User: The target is a VOC domain-containing protein.

Target sequence: MAQRLAHVQLVVPDYDPAIAFYCGVLGFDLIEDSYQPEQDKRWVVVAPPGGGASLVLGRAGSPEQVAAVGNQAGGRVFLFLQTDDFARDYRRYGEAGVEFARPPKEMDYGTVAVFRDPFGNLWDLIQFADGHPLAGALEP

Starting minibinder sequence: MMSEEEKEEERKLLKKILREMDKVLSAYGKLEAILYKLLDKSDDGEFKEFLKRFMKINYKYFSEFAKMFIKILKRYHESQ

Structure prediction before any mutation:
């Protein structure tokens, strides 16, 4: 029996600004972008280059959805981005001007920093410690 | 209390603002991505330091404009 999360819904203020940030700044891949004329919506899927679940970018279209922009986790870290080289990606994001809400910290499970995207979401950037169940997840 | 005519006029203006801000935000994000590629290819240290400053300023505006966009978007969806 095999299962995995295919997509996580990320509510964004609009498609193109979100694509520009996640793909252009963070370096995610644009997997799919198709227009759906009956609903006047786009099916937009972005993913980090290492695999795992991809993000469906959903344009906020109601008061409730606008309130969810940057707030899908009630002020907690919403997404946890695993990296195979913490120092490289921390430097790369920092050079791009990405706001780090919490600087790098060594934890028993790995090295972690928290960044805030321009829409208000909090993300862990994390490299898991050797021996952690997920430490090998990015290996070929 | 706003009349229905006043609400409709505000909604039209908010929609126009959102349309223009979407273009601005997209441009800031695309510019940041282009600047990063140029930074990555450059081996001129003085030019690289200039690009880093440019990127940080550009990202700051991108982030601040995104906050403004969200505020306008909230009002637009509440005006219905």
């Amino acid at each position: 029996m095999a299962q995995r999360l295919a997509h996580v819904q990320l509510v964004v203020p609009d498609y193109d600004p979100a694509i520009a940030f996640y793909c252009g700044v963070l370096g995610f891949d644009l997997i799919e972008d198709s227009y759906q004329p009956e609903q006047d919506k786009r099916w937009v899927v972005v993913a980090p280059p290492g695999g795992g679940a991809s993000l469906v970018l959903g344009r906020a279209g109601s008061p409730e959805q606008v309130a969810a922009v940057g707030n899908q986790a009630g002020g907690r870290v919403f997404l946890f981005l695993q990296t195979d080289d913490f120092a490289r990606d921390y430097r790369r994001y920092g050079e791009a001007g990405v706001e780090f809400a919490r600087p790098p910290k060594e934890m028993d499970y790995g090295t972690v920093a928290v960044f805030r995207d321009p829409f208000g979401n909090l993300w862990d950037l994390i490299q898991f410690a050797d021996g952690h169940p997920l430490a090998g997840a990015l290996e070929p | 209390m706003m009349s229905e005519e006043e609400k409709e006029e505000e909604r039209k203006l908010l929609k126009k603002i959102l349309r223009e801000m979407d273009k601005v935000l997209s441009a800031y994000g695309k510019l940041e991505a282009i600047l990063y590629k140029l930074l990555d290819k450059s081996d001129d240290g003085e030019f690289k330091e200039f690009l880093k400053r440019f990127m940080k300023i550009n990202y700051k505006y991108f982030s601040e404009f995104a906050k403004m966009f969200i505020k306008i978007l909230k009002r637009y969806h509440e005006s219905q």

Reply: All structures and binding outcomes discussed here are computational predictions, not measurements.

User: What happens with the binder mutations F62→L and F69→Y?

Reply: This variant is predicted to bind more weakly, so the starting design remains the template. Both positions lie on helix 2. F62 rests against target F21 and P118, while the smaller leucine reaches only P118. Tyrosine at 69 keeps target P13 but loses D14. The thinner packing may outweigh new contacts from binder Y59 and S63.

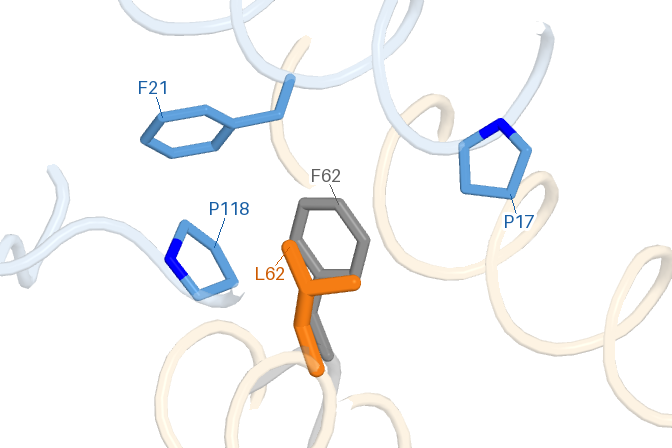
Binder F62→L near target P17, F21 and P118, with the old side chain gray, the new one orange and target residues blue. Here and below, any dashes link polar atoms that lie close in one sampled model; the text counts only contacts that most of the models share.

User: How about M55→R with H77→R?

Reply: The pair is predicted to be deleterious. On helix 2, R55 retains methionine's contact with target A96. R77 shifts a backbone hydrogen bond from target G61 to A60 and brings its positive charge near target R59. That repulsion could contribute, as could the loss of the salt bridge between binder K52 and target E95.

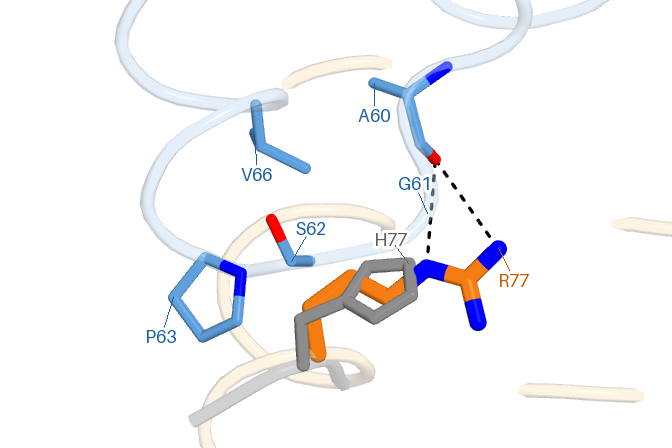
Binder H77→R beside target A60, G61, S62, P63 and V66.

User: And A33→V together with K52→E?

Reply: A weaker binder is expected. Valine on helix 1 meets target G24 just as alanine does. On helix 2, the charge reversal replaces a salt bridge to target E95 with two neighboring acids, which seems the likelier cause, although the mutations are not separated.

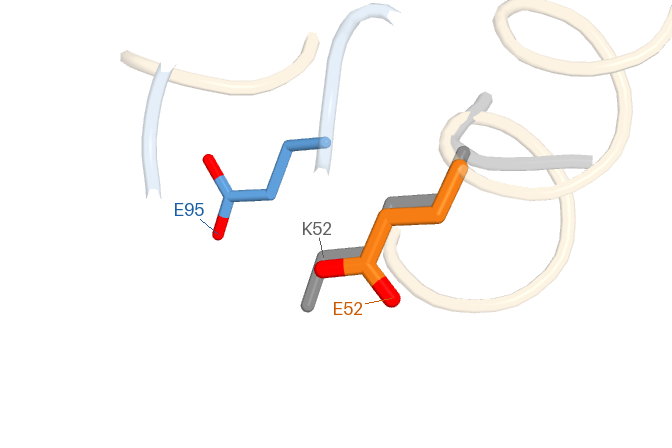
Binder K52→E next to target E95.

User: What do E32→G and H77→Q do?

Reply: They are predicted to weaken binding. Glycine gives up the contact between binder E32 and target V25, and its flexibility may loosen helix 1. Glutamine keeps histidine's neighbors but hydrogen bonds to the backbone of target S62 instead of G61. Either change could be responsible.

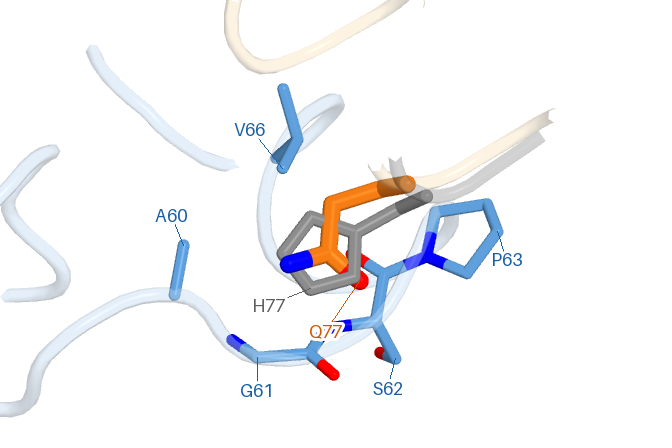
Binder H77→Q with target A60 through P63 and V66.

User: What about G29→I plus M55→W?

Reply: This combination is predicted to be strongly deleterious. In the template, G29 on helix 1 grazes target A20, and M55 on helix 2 lies against target A96. The variant cannot be placed reliably on the target, so its contacts are unknown. One possibility is that the added bulk does not fit.

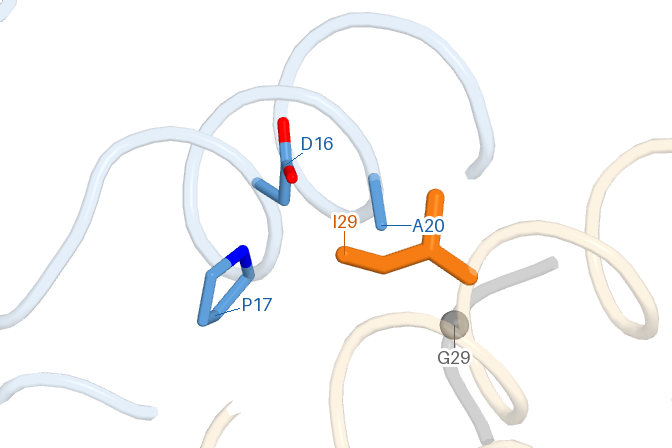
Binder G29→I near target D16, P17 and A20.

User: How does A33→S with S63→F fare?

Reply: It is expected to be a weaker binder. S33 adds a hydrogen bond to the backbone of target G24. On helix 2, S63 only brushes target P118, whereas phenylalanine covers R116, D117 and P118. These gains do not explain the result, and they show that more contact need not improve a design.

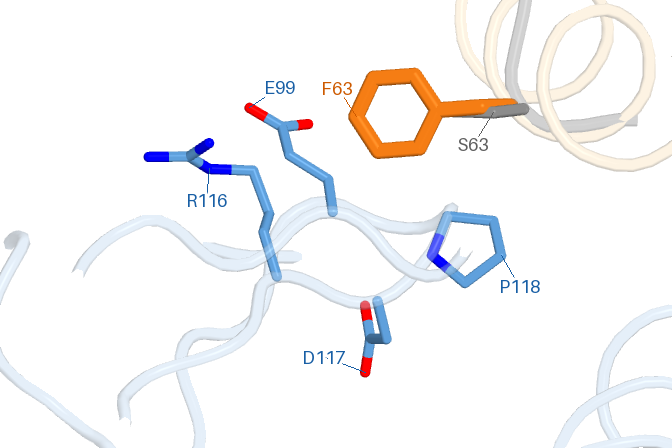
Binder S63→F alongside target E99, R116, D117 and P118.

User: What follows from Y59→E and I70→V?

Reply: Binding is predicted to be much weaker. On the template's helix 2, Y59 lies against target F21, G97 and V98, and I70 against target P13 and V69. No dependable arrangement emerges for the variant. Putting a charge on a largely nonpolar patch is plausibly costly, though shortening I70 may also matter.

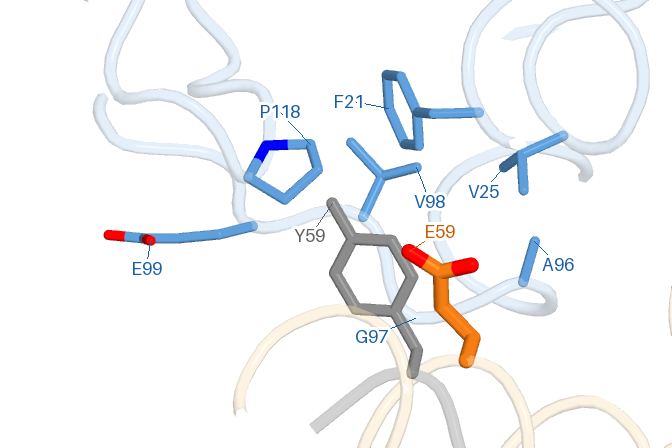
Binder Y59→E among target F21, V25, A96 through E99 and P118.

User: And A66→V with L73→I?

Reply: These helix 2 mutations are predicted to be deleterious. Position 66 still touches target P118 and F119, and position 73 still touches target P13 and V66, but binder D22 loses target P17. Both new side chains branch close to the backbone, which may suit the helix less well or nudge its position.

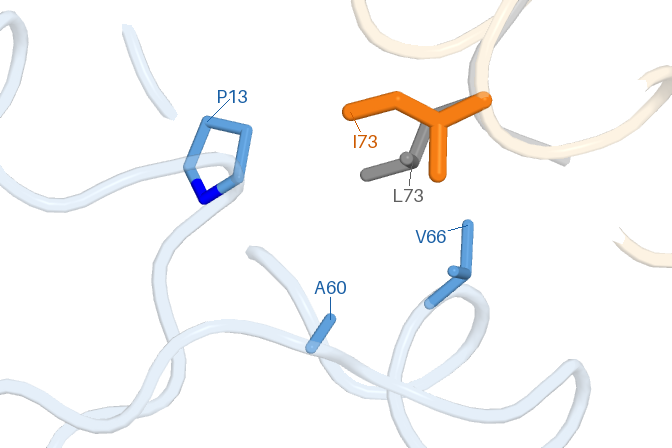
Binder L73→I near target P13, A60 and V66.

User: What is the effect of S26→N and A66→F?

Reply: The variant is expected to be a far weaker binder. N26 on helix 1 leans on target D16, which serine only skims. F66 adds target P13 and P17 to alanine's contacts with P118 and F119. The contacts alone do not account for the drop, but the ring may be too large for a spot where the helix runs close to the target.

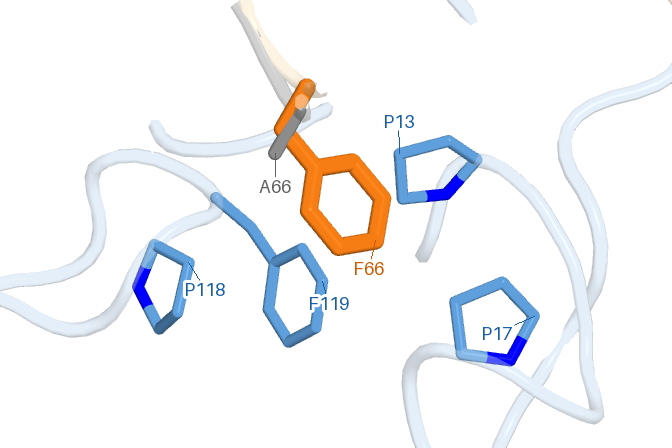
Binder A66→F amid target P13, P17, P118 and F119.

User: How about S26→T and E32→A?

Reply: This variant is predicted to bind more tightly and becomes the template. On helix 1, threonine firms up serine's light contact with target D16, while alanine mostly withdraws from target V25. Binder Y59 gains a hydrogen bond to the backbone of target R116 and binder S63 settles against target P118, although binder K74 leaves target V66. The helices may sit slightly better, but neither mutation can be credited alone.

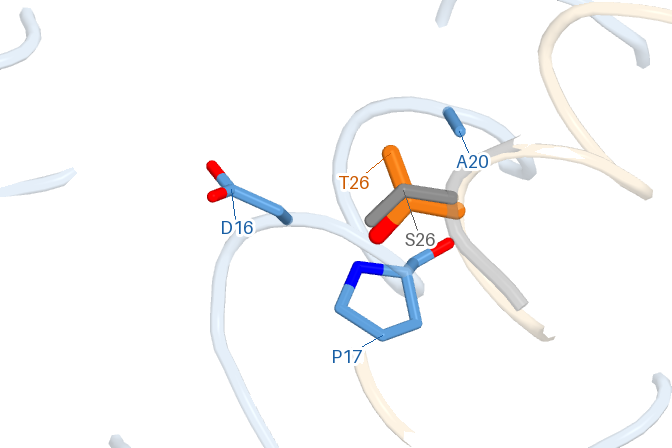
Binder S26→T beside target D16, P17 and A20.

User: On that template, what do Y36→A and K56→R do?

Reply: They are predicted to be neutral and are not carried forward. Removing the ring from helix 1 ends its contact with target R92. On helix 2, lysine lightly touches target G94 and G97, and arginine only G97. Both positions seem peripheral, unless their effects cancel.

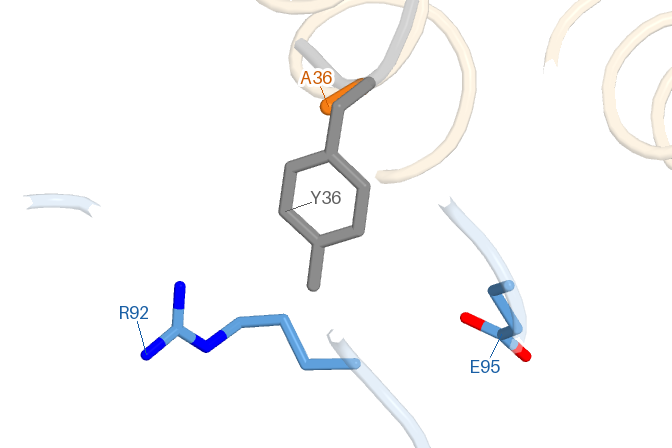
Binder Y36→A near target R92 and E95.

User: What about L25→Q combined with F69→L?

Reply: Much weaker binding is predicted. Glutamine on helix 1 still meets target P17, but offers a polar amide to a nonpolar ring. L69 keeps target P13 and loses D14, while binder A66 and I70 lose target P118 and P13, respectively. Hydrophobic packing appears to loosen across this region.

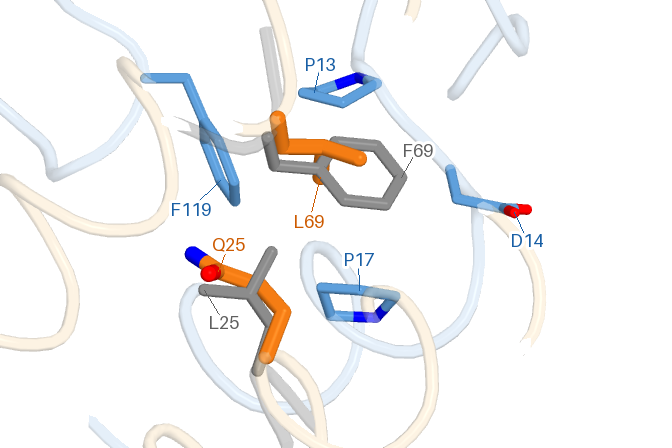
Binder F69→L and L25→Q with target P13, D14, P17 and F119.

User: And Y59→H with A66→K?

Reply: The pair is predicted to be severely deleterious. In the template, Y59 spans target F21, G97, V98 and P118 and bonds to the R116 backbone, while binder A66 sits against target P118 and F119. The variant has no trustworthy bound structure. Histidine may cover the patch poorly, and lysine may force length and charge into a small nonpolar space.

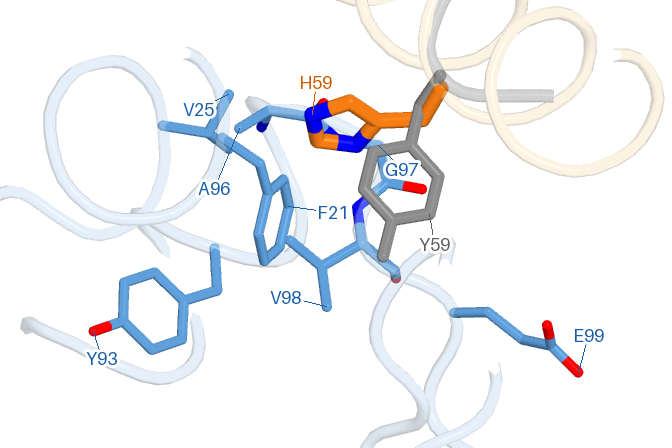
Binder Y59→H, overlaid on the template's pose, near target F21, V25, Y93 and A96 through E99.

User: What happens with L25→Q and I70→P?

Reply: A far weaker binder is expected. The template's L25 contacts target P17, and its I70 contacts target P13 and V69, but the variant's placement is too uncertain to compare. Proline lacks the backbone hydrogen a helix needs and probably disrupts helix 2. L25→Q also appears in an earlier large predicted loss, so it may share the blame.

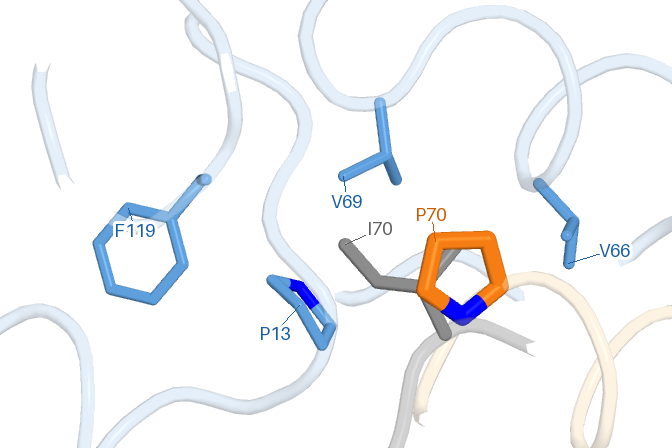
Binder I70→P near target P13, V66, V69 and F119.

User: How do D40→E and F62→M fare?

Reply: Together they are predicted to be beneficial, and both join the template. Position 40 on helix 1 has no lasting target contact with either side chain. M62 keeps both target F21 and P118, unlike the earlier leucine, perhaps because its flexible chain reaches farther. Binder Y36 gains target E95 as binder K52 loses its salt bridge there, and binder A66 eases away from target P118. These mixed changes do not establish which mutation helps.

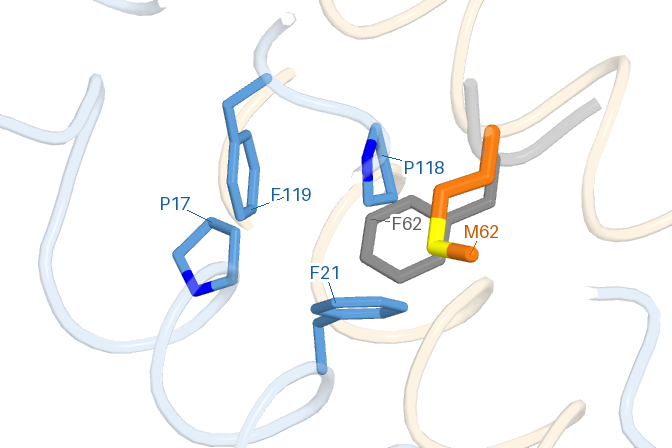
Binder F62→M among target P17, F21, P118 and F119.

User: What about L39→I and F69→Y?

Reply: This variant is predicted to bind more weakly than the updated template. On helix 1, isoleucine loses leucine's contact with target E95, and binder Y36 loses E95 too. Y69 keeps target P13 and D14 this time, so the cost may lie around E95, although both variants carrying F69→Y fall behind their templates.

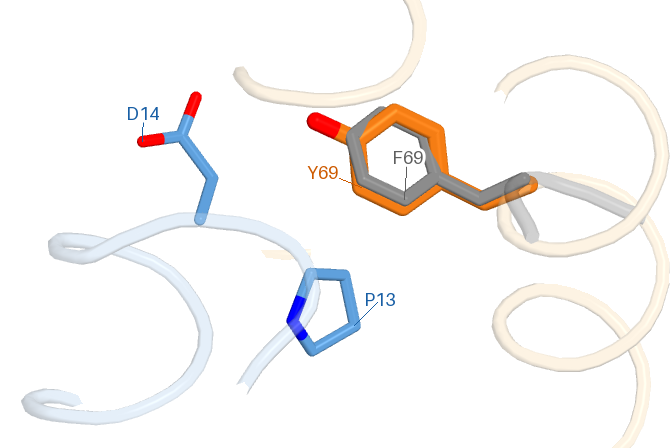
Binder F69→Y beside target P13 and D14.

User: And L39→I with A66→N?

Reply: The combination is predicted to be strongly deleterious, leaving the template unchanged. I39 again loses target E95, binder Y36 loses target E95 and A96, and binder Y59 loses target E99, though the K52 salt bridge returns. N66 presses against target P118 and F119, which alanine now only grazes. Since the previous variant shares L39→I, the steeper drop suggests that a larger, polar residue fits poorly at 66.

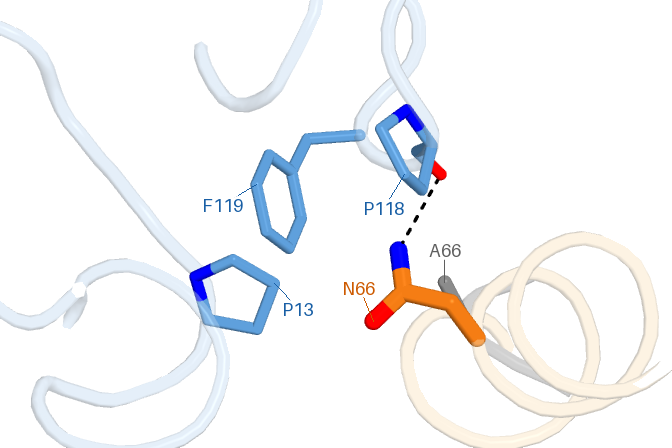
Binder A66→N near target P13, P118 and F119.

User: Which design is best overall?

Reply: The template carrying S26→T, E32→A, D40→E and F62→M, which is predicted to bind much more tightly than the starting design.

Final sequence: MMSEEEKEEERKLLKKILREMDKVLTAYGKLAAILYKLLEKSDDGEFKEFLKRFMKINYKYMSEFAKMFIKILKRYHESQ

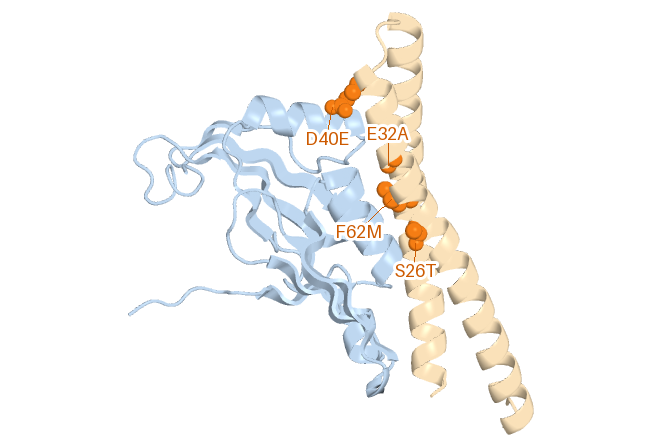
The final complex, with the target pale blue, the binder pale orange and side chains that differ from the start as orange spheres.

User: What does this target want from a binder?

Reply: The predictions favor a largely hydrophobic face on helix 2, though paired mutations make each preference an inference. At its center, binder Y59 covers target F21, G97 through E99 and P118 and bonds to the R116 backbone. Position 62 suits methionine or phenylalanine, which reach both target F21 and P118, and position 66 is best left as small as alanine. Farther along, nonpolar binder F69, I70 and L73 surround target P13, while binder H77 hydrogen bonds to the target backbone at A60 and G61.

On helix 1, the predictions favor L25 against target P17, T26 against target D16, L39 against target E95, and small residues at 29 and 33. They disfavor bulk or polarity at 66, replacing the tyrosine at 59, proline within helix 2, and like charges beside target E95 or R59.